# Fitting a nanobody to a MarR-family regulator

How can a few loops cover a surface that mixes nonpolar side chains, charged groups and exposed backbone? Burying nonpolar surface is generally favorable, but a polar group stripped of water needs a new partner. That is the problem on this target, a MarR-family DNA-binding transcriptional regulator from Actinomycetes, and the binder is a 124-residue nanobody. All structures and binding outcomes here are computed, not measured.

Target sequence: MSSEREELVARLIDASRALSTETVMFHTAIAERQGLSAVETKAMDYLARFGPLTPKQLSERSGLAPASVTALIDRLERKGTVKRTPHPRDRRRLLVELNPEYARSIAPLWDHLIQQVRELCATYSDEQLALVADFTVEAARITHEAAARLTDR

Starting nanobody: QVQLQESGGGLVQAGGSLKLSCTASGLTFSDYTVGWFRQIARKKREFVASITIIGGFINYLDSVKGRFIISRDDAKNTLYLQMNSLKPEDTAVYYCAATAGLYIQREEEQYAYWGQGTQVTVSS

Predicted complex (target, then binder):
């Protein structure tokens, strides 16, 4: 329990908070270029992270009422950012997914960031990158669980 | 109408190689995160490899790293899986799949488009 260790932990927490802020700001900047509202951007993030979702799954993850989700999907479909497709294992159900043409149109907006991240990673060993990746995955799990405890009441 | 069709499966001795191909109609692979899954018996389809749409990152199941190579030929709209140093435990039905998800997508539920599968059998 050294003060040096406590300072390192504090740096990790502060750095994680800063990264989270800049990540949100980057996604917001992309969304504004595409004419998306905050609610629309959140829905797009779920579809980007989890792939296709049923309207029910989107409602559950977003916390939006089913009628609000239906209206949201309709707006996104009119904007060309999502589409409805048949469920691969139950054709009576529909999935909502990112429109691949939209996904392709925003991919270049990521190019500079991805290049900078690749350059940063090139200064690290494979072992160092694996450590950072493992830590980040576990930190995300801890943060998710902590957030769930706050809404559990 | 989207169709994905795998080919190149077959019987091979342990230590051998196979190259799987997947052609698509009704979708353009360069617009999707694409990957290969495999199914042993009646188990859940297991992630094998993918290429993400954001960044073009390639990801592998740990047990196939160094032996399998995923690649894509955009001009031919074809996805490949070169499988080297094959082991009996690689015996499975191999599926090509695509999703509009942007990042690493390792679960079968995350993929909307699937081929019919090609059998790979590795004899000891």
């Amino acid at each position: 329990m050294s003060s040096e260790r406590e300072e390192l932990v504090a740096r990790l927490i502060d750095a994680s908070r800063a990264l989270s802020t800049e990540t949100v700001m980057f996604h917001t900047a992309i969304a504004e270029r595409q004419g998306l509202s905050a609610v629309e951007t959140k829905a797009m993030d779920y579809l980007a992270r989890f792939g296709p979702l049923t309207p029910k799954q989107l409602s559950e993850r977003s916390g939006l009422a089913p009628a609000s989700v239906t209206a949201l999907i309709d707006r996104l479909e009119r904007k060309g950012t999502v589409k409805r497709t048949p469920h691969p294992r139950d054709r009576r159900r529909l999935l909502v997914e990112l429109n691949p043409e939209y996904a392709r149109s925003i991919a270049p907006l990521w190019d500079h960031l991805i290049q900078q991240v690749r350059e940063l990673c090139a200064t690290y060993s494979d072992e160092q990158l694996a450590l950072v990746a493992d830590f980040t995955v576990e930190a995300a799990r801890i943060t998710h669980e902590a957030a769930a405890r706050l809404t559990d009441r | 109408q989207v169709q994905l069709q795998e080919s190149g499966g077959g019987l091979v001795q342990a230590g051998g190689s196979l190259k799987l191909s997947c052609t698509a109609s009704g979708l353009t692979f360069s617009d999707y995160t694409v990957g290969w899954f495999r199914q042993i018996a009646r188990k859940k389809r297991e992630f094998v490899a993918s290429i993400t749409i954001i960044g073009g990152f390639i990801n592998y199941l740990d047990s196939v790293k160094g032996r399998f190579i995923i690649s894509r030929d955009d001009a031919k709209n074809t996805l490949y899986l070169q499988m080297n140093s094959l082991k009996p435990e690689d015996t499975a039905v191999y599926y090509c799949a695509a999703t509009a998800g942007l990042y690493i997508q390792r679960e079968e539920e995350q993929y909307a488009y699937w081929g019919q599968g090609t059998q790979v059998t590795v004899s000891s």

Numbering runs sequentially along each chain, with no antibody numbering scheme. Each step mutates the parent, meaning the best nanobody so far. At the start, the binder's CDR1 and CDR2 loops lie along a helical stretch of the target from Pro100 to Arg118. CDR3 reaches the helix end at target Ala48 to Phe50 and the strand carrying Glu97.

## The helical face and the flanks of CDR3

If F57R and A112Y were the only differences from the parent, would binding remain the same? No, it is predicted to fall sharply. Binder Phe57 rests against target Ile114 and Arg118, while binder Ala112 only grazes target Pro52, Pro88, Leu95 and Glu97. The variant cannot be placed reliably, so its contacts are unknown. Charge repulsion from target Arg118 and crowding by the tyrosine are both plausible causes.

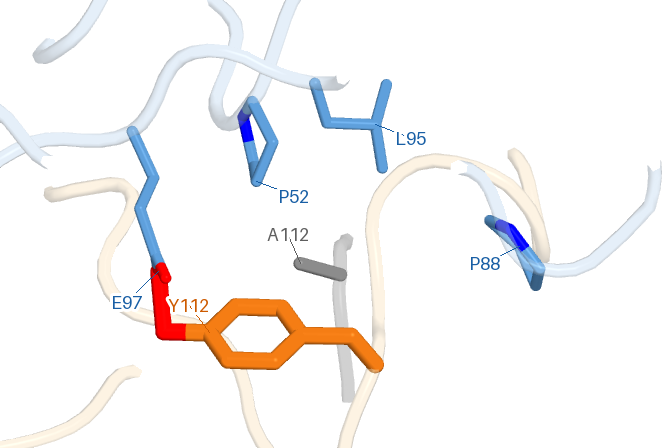
A112Y beside target Pro52, Pro88, Leu95 and Glu97, with the old side chain gray, the new one orange and the target residues blue. Here and below, any dashes link polar atoms that lie close in one sampled model; some don't hold up in repeat predictions, and the text doesn't count them.

Does the D31M and T99S variant lose affinity for the target? No, it gains predicted affinity and becomes the parent. Binder Met31 gives up the aspartate's salt bridge to target Arg104, but still lies against Pro100 and Arg104 and adds Glu101. Binder Ser99, like the threonine, just brushes target Gly51 and Pro52. Nearby, binder Gln110 gains a hydrogen bond to the target backbone and Gln105 loses one. Broader packing may outweigh the salt bridge, though neither mutation is tested alone.

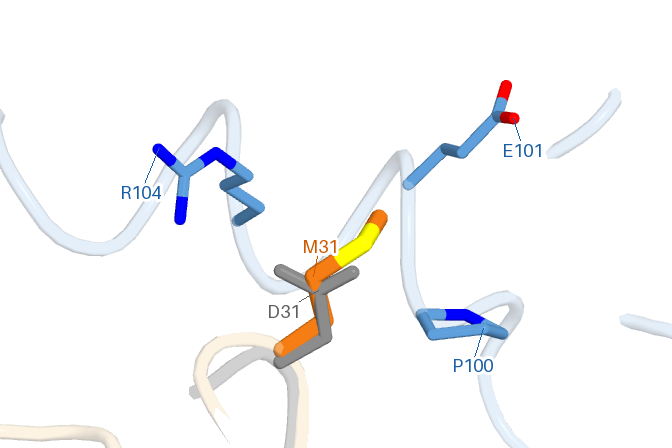
D31M with target Pro100, Glu101 and Arg104.

Could I54T and A112T cost the binder some of its grip? Yes, the modelled grip loosens greatly. Binder Ile54 sits on target Ala107 and Trp110, a nonpolar patch that probably suits a smaller, polar threonine poorly. However, the variant has no dependable structure, and branching at the lightly touching binder position 112 could also be responsible.

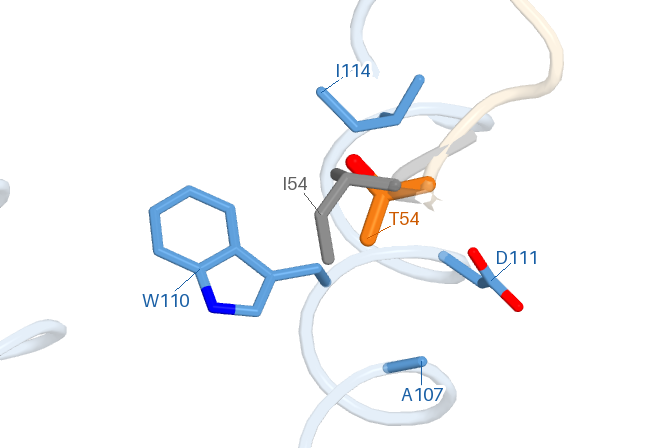
I54T with target Ala107, Trp110, Asp111 and Ile114.

## The tyrosines of CDR3

Is the Y111F and Y113F variant going to bind the target worse? Yes, far worse in the prediction. Each mutation removes just a hydroxyl. Binder Tyr113 packs against target Glu97 and hydrogen-bonds to it, whereas Phe113 hardly reaches it. Binder residue 111 loses a faint contact with target Pro88, and binder Gln105 and Gln110 also lose interactions. The missing bond to the carboxylate is a likely contributor, although the two mutations are not separated.

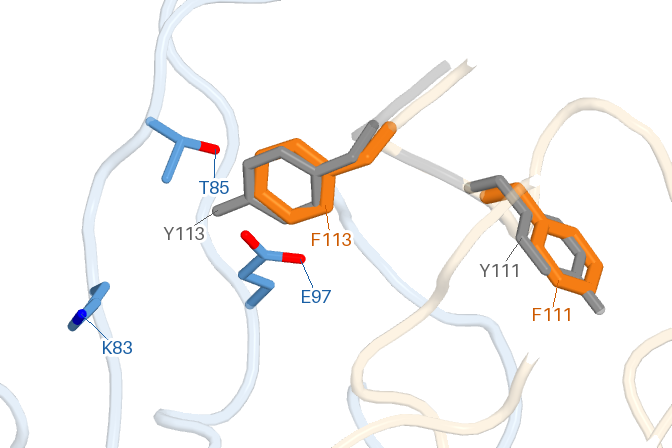
Y113F and Y111F with target Lys83, Thr85 and Glu97.

Should Y103F go into the affinity-maturation round? No, it is expected to undermine binding. Binder Tyr103 contacts target Ala48, Arg49 and Trp110. Phenylalanine gains a backbone hydrogen bond with Ala48 but lets go of Arg49, and binder Gln105 loses its bonds to the backbone of target Arg49 and Gly51. The hydroxyl may help seat the loop against this helix end.

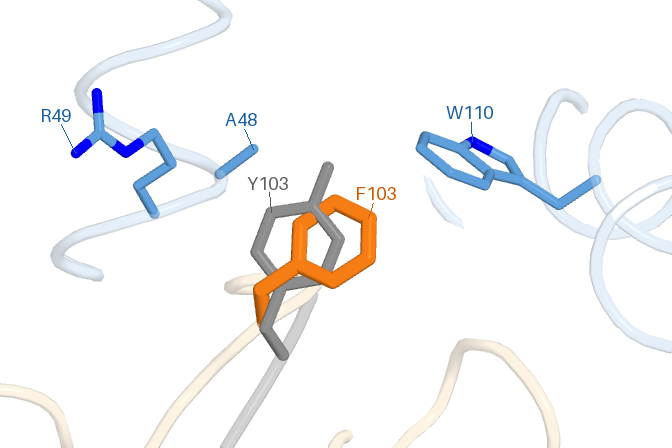
Y103F with target Ala48, Arg49 and Trp110.

## CDR1 and CDR2 on the helical face

If I53F were the only difference from the parent, would binding remain the same? No, it is predicted to increase, and the mutation is kept. Binder Ile53 touches target Ala103, while Phe53 spans both Ala103 and Ala107. Alanines leave a shallow surface on a helix, which a flat ring probably covers well. The gain comes even though binder Ile54 and Leu102 each give up contact with one of those alanines.

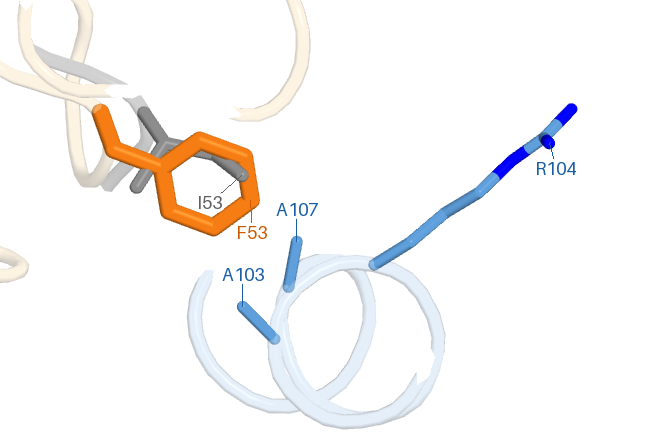
I53F with target Ala103, Arg104 and Ala107.

Does the M31L and I54L variant lose affinity? No, its computed affinity rises, and both mutations enter the parent. Binder Leu31 keeps target Pro100 and Arg104 but drops Glu101. At binder position 54, the contacts shift from target Trp110 and Ile114 to Ala107 and Trp110. Both positions stay nonpolar, so a better fit of shape is the likely explanation, at either site or both.

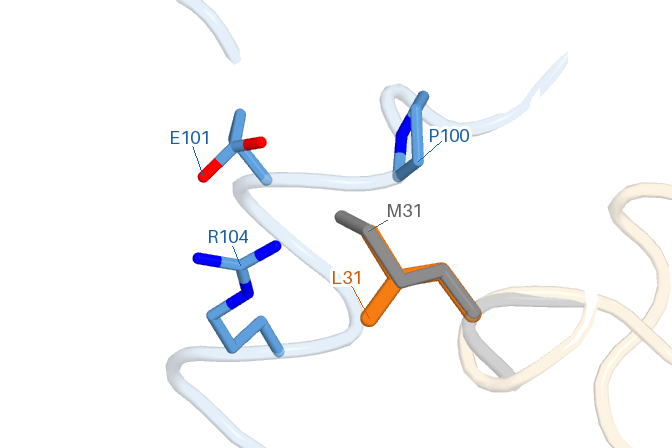
M31L with target Pro100, Glu101 and Arg104.

## CDR3 at the helix end

Could I104Q and Q110I cost the binder some of its grip? Yes, the predicted grip is much weaker. Binder residue 104 only skims target Arg49 in either form. Binder Ile110 lies against target Phe50 and Gly51, but its side chain cannot make the glutamine's hydrogen bond to the Phe50 backbone. Binder Gln105 also loses its bonds to the target backbone, and binder Glu108 its salt bridge to target Arg89. Added packing apparently cannot replace this polar network.

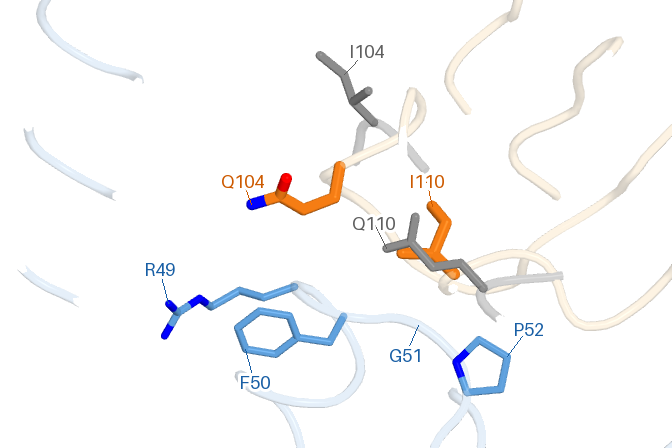
Q110I and I104Q with target Arg49, Phe50, Gly51 and Pro52.

Is the G101H variant going to bind worse? Yes, it is modelled as far worse. Binder Gly101 makes glancing contact with target Leu47, Ala48 and Gly51. Histidine presses against Ala48, while neighboring binder Leu102 loses both its packing and its backbone hydrogen bond there. Glycine, having no side chain, probably allows the close approach that this bond requires.

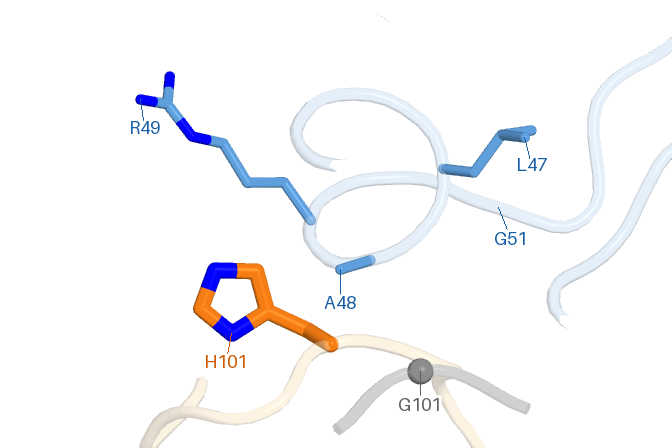
G101H with target Leu47, Ala48, Arg49 and Gly51.

## The strand and the neighboring helix

Should A100L and L102V go into the maturation round? No, together they are predicted to undermine binding severely. Binder Ala100 fits against target Glu97 and Leu98, and binder Leu102 bridges target Ala48 and Leu98. No trustworthy arrangement emerges for the variant. Leucine may be too large for the first site, or valine too short for the second.

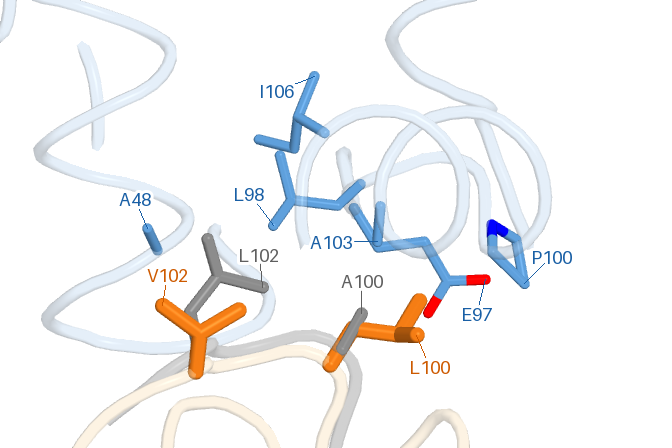
A100L and L102V with target Ala48, Glu97, Leu98, Pro100, Ala103 and Ile106.

If F53Y were the only difference, would binding remain the same? No, it is expected to decrease. Binder Tyr53 still covers target Ala103 and Ala107, and even adds hydrogen bonds to the backbone of Ala103 and Arg104. Meanwhile, binder Tyr103 loses contact with target Trp110. The new bonds may not repay that loss and the cost of taking the hydroxyl out of water.

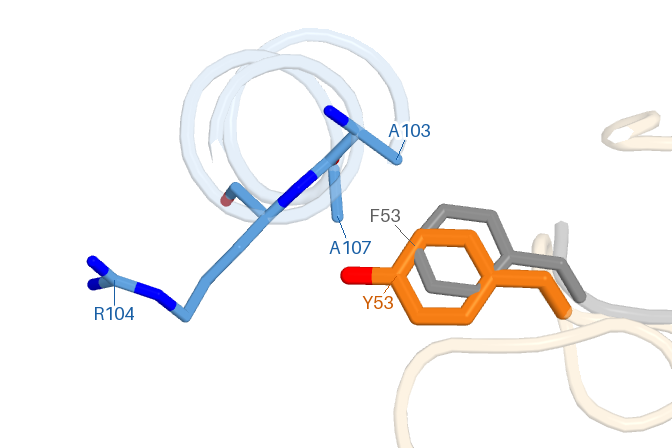
F53Y with target Ala103, Arg104 and Ala107.

Does the S99T and Y113S variant lose affinity? Yes, the computed loss is large. Binder Thr99 restores the starting residue and has the same faint contacts as serine. Binder Ser113 makes no lasting contact, so the tyrosine's packing and hydrogen bond with target Glu97 disappear. Taken with the earlier Phe113 variant, this suggests that the position needs both a hydroxyl and the reach of a ring, though each variant carries a second mutation.

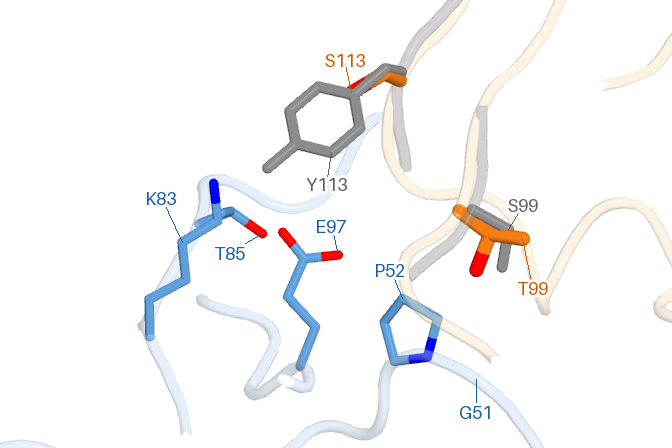
Y113S and S99T with target Gly51, Pro52, Lys83, Thr85 and Glu97.

Could S99D and A100L cost the binder some of its grip? Yes, a great deal of it, according to the model. In the parent, binder Ser99 lies near target Gly51 and Pro52, and binder Ala100 meets the strand. The variant's placement is too uncertain to read. A100L is common to two such results, which hints at crowding, but a partly buried aspartate could also be costly.

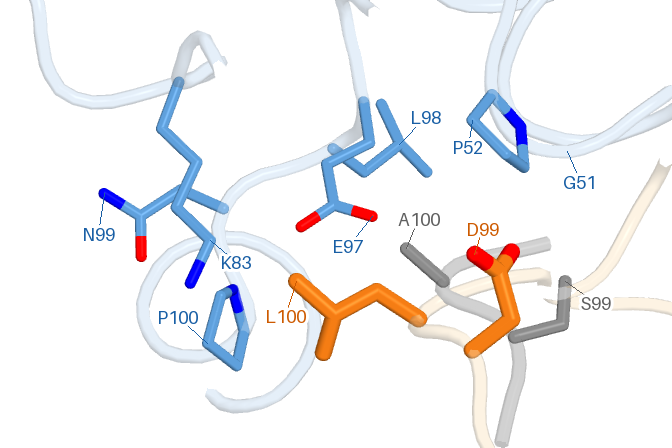
A100L and S99D, laid onto the parent's pose, with target Gly51, Pro52, Lys83, Glu97, Leu98, Asn99 and Pro100.

Is the L31D and L102M variant going to bind worse? No, it is predicted to bind about equally, and the parent stays. Binder Asp31 keeps target Pro100 and trades packing against Arg104 for a salt bridge. Binder Met102 retains the leucine's contacts, including the backbone hydrogen bond, and extends to target Ala103 and Ile106. Both mutations may be neutral, or their effects may cancel.

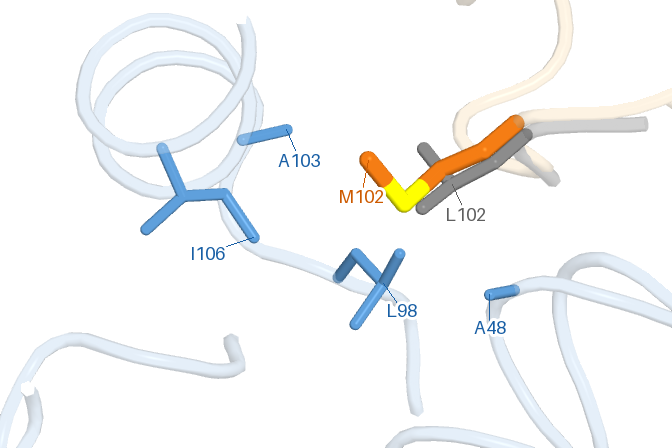
L102M with target Ala48, Leu98, Ala103 and Ile106.

## Around target Trp110, Ile114 and Arg118

Should F57G go into the maturation round? No, it weakens modelled binding greatly. Glycine keeps none of binder Phe57's packing against target Ile114 and Arg118, and binder Tyr103 also parts from target Trp110. Because this mutation stands alone, it is good evidence that the ring anchors this end of the predicted interface.

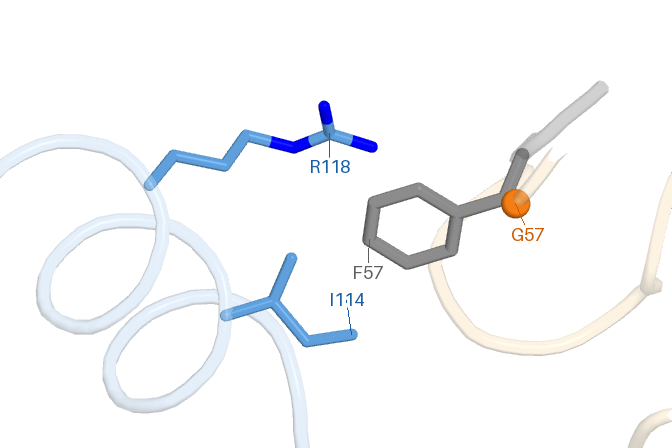
F57G with target Ile114 and Arg118.

If G55D and Y103Q were the only differences, would binding remain the same? No, a steep decrease is predicted. Binder Asp55 preserves the glycine's backbone hydrogen bond to target Arg118 and now touches Ile114, which binder Phe57 no longer does. Binder Gln103 keeps target Arg49 and gains a backbone bond with Ala48, but loses the ring's packing against Ala48 and Trp110. Both mutations leave nonpolar surface without its aromatic cover, so either could explain the result.

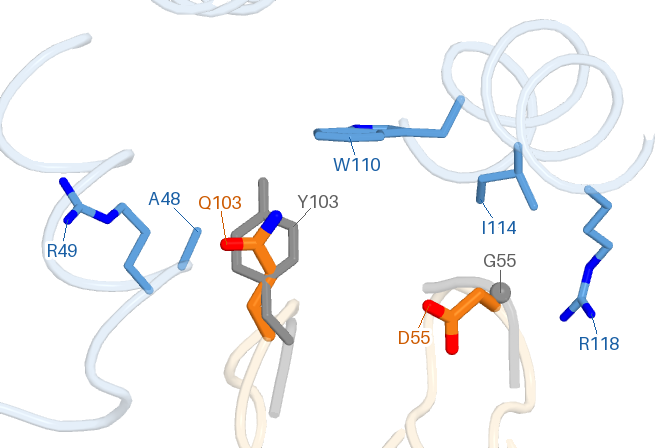
Y103Q and G55D with target Ala48, Arg49, Trp110, Ile114 and Arg118.

## The whole interface

The best design carries D31L, I53F, I54L and T99S. It is predicted to bind far better than the starting nanobody, and its interface is modelled with confidence.

Final sequence: QVQLQESGGGLVQAGGSLKLSCTASGLTFSLYTVGWFRQIARKKREFVASITFLGGFINYLDSVKGRFIISRDDAKNTLYLQMNSLKPEDTAVYYCAASAGLYIQREEEQYAYWGQGTQVTVSS

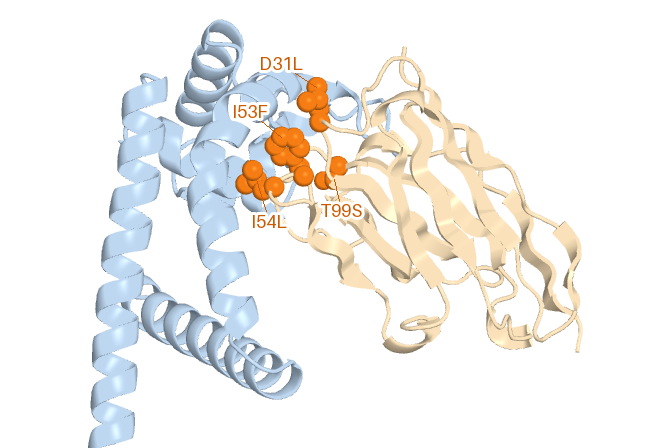
The final complex, with the target pale blue, the binder pale orange and the side chains that differ from the start as orange spheres.

Along the target's helical face, the predictions favor nonpolar cover: binder Phe53 over the two alanines, Leu54 beside target Trp110, and binder Phe57 against target Ile114 and Arg118. Binder position 31 appears more tolerant.

In CDR3, they favor small residues at 100 and 101, a long nonpolar side chain such as leucine or methionine at 102, and tyrosine at 103. The target's polar groups call for partners, with binder Gln105 and Gln110 bonding to backbone at the helix end and binder Tyr113 reaching target Glu97.

Single mutations argue against histidine at binder position 101, removing the ring at 57, adding a hydroxyl at 53 and removing one at 103. Paired mutations suggest, less firmly, avoiding extra bulk at 100 and 112, polar replacements at 54 and 55, and the loss of hydrogen bonding at 110 and 113.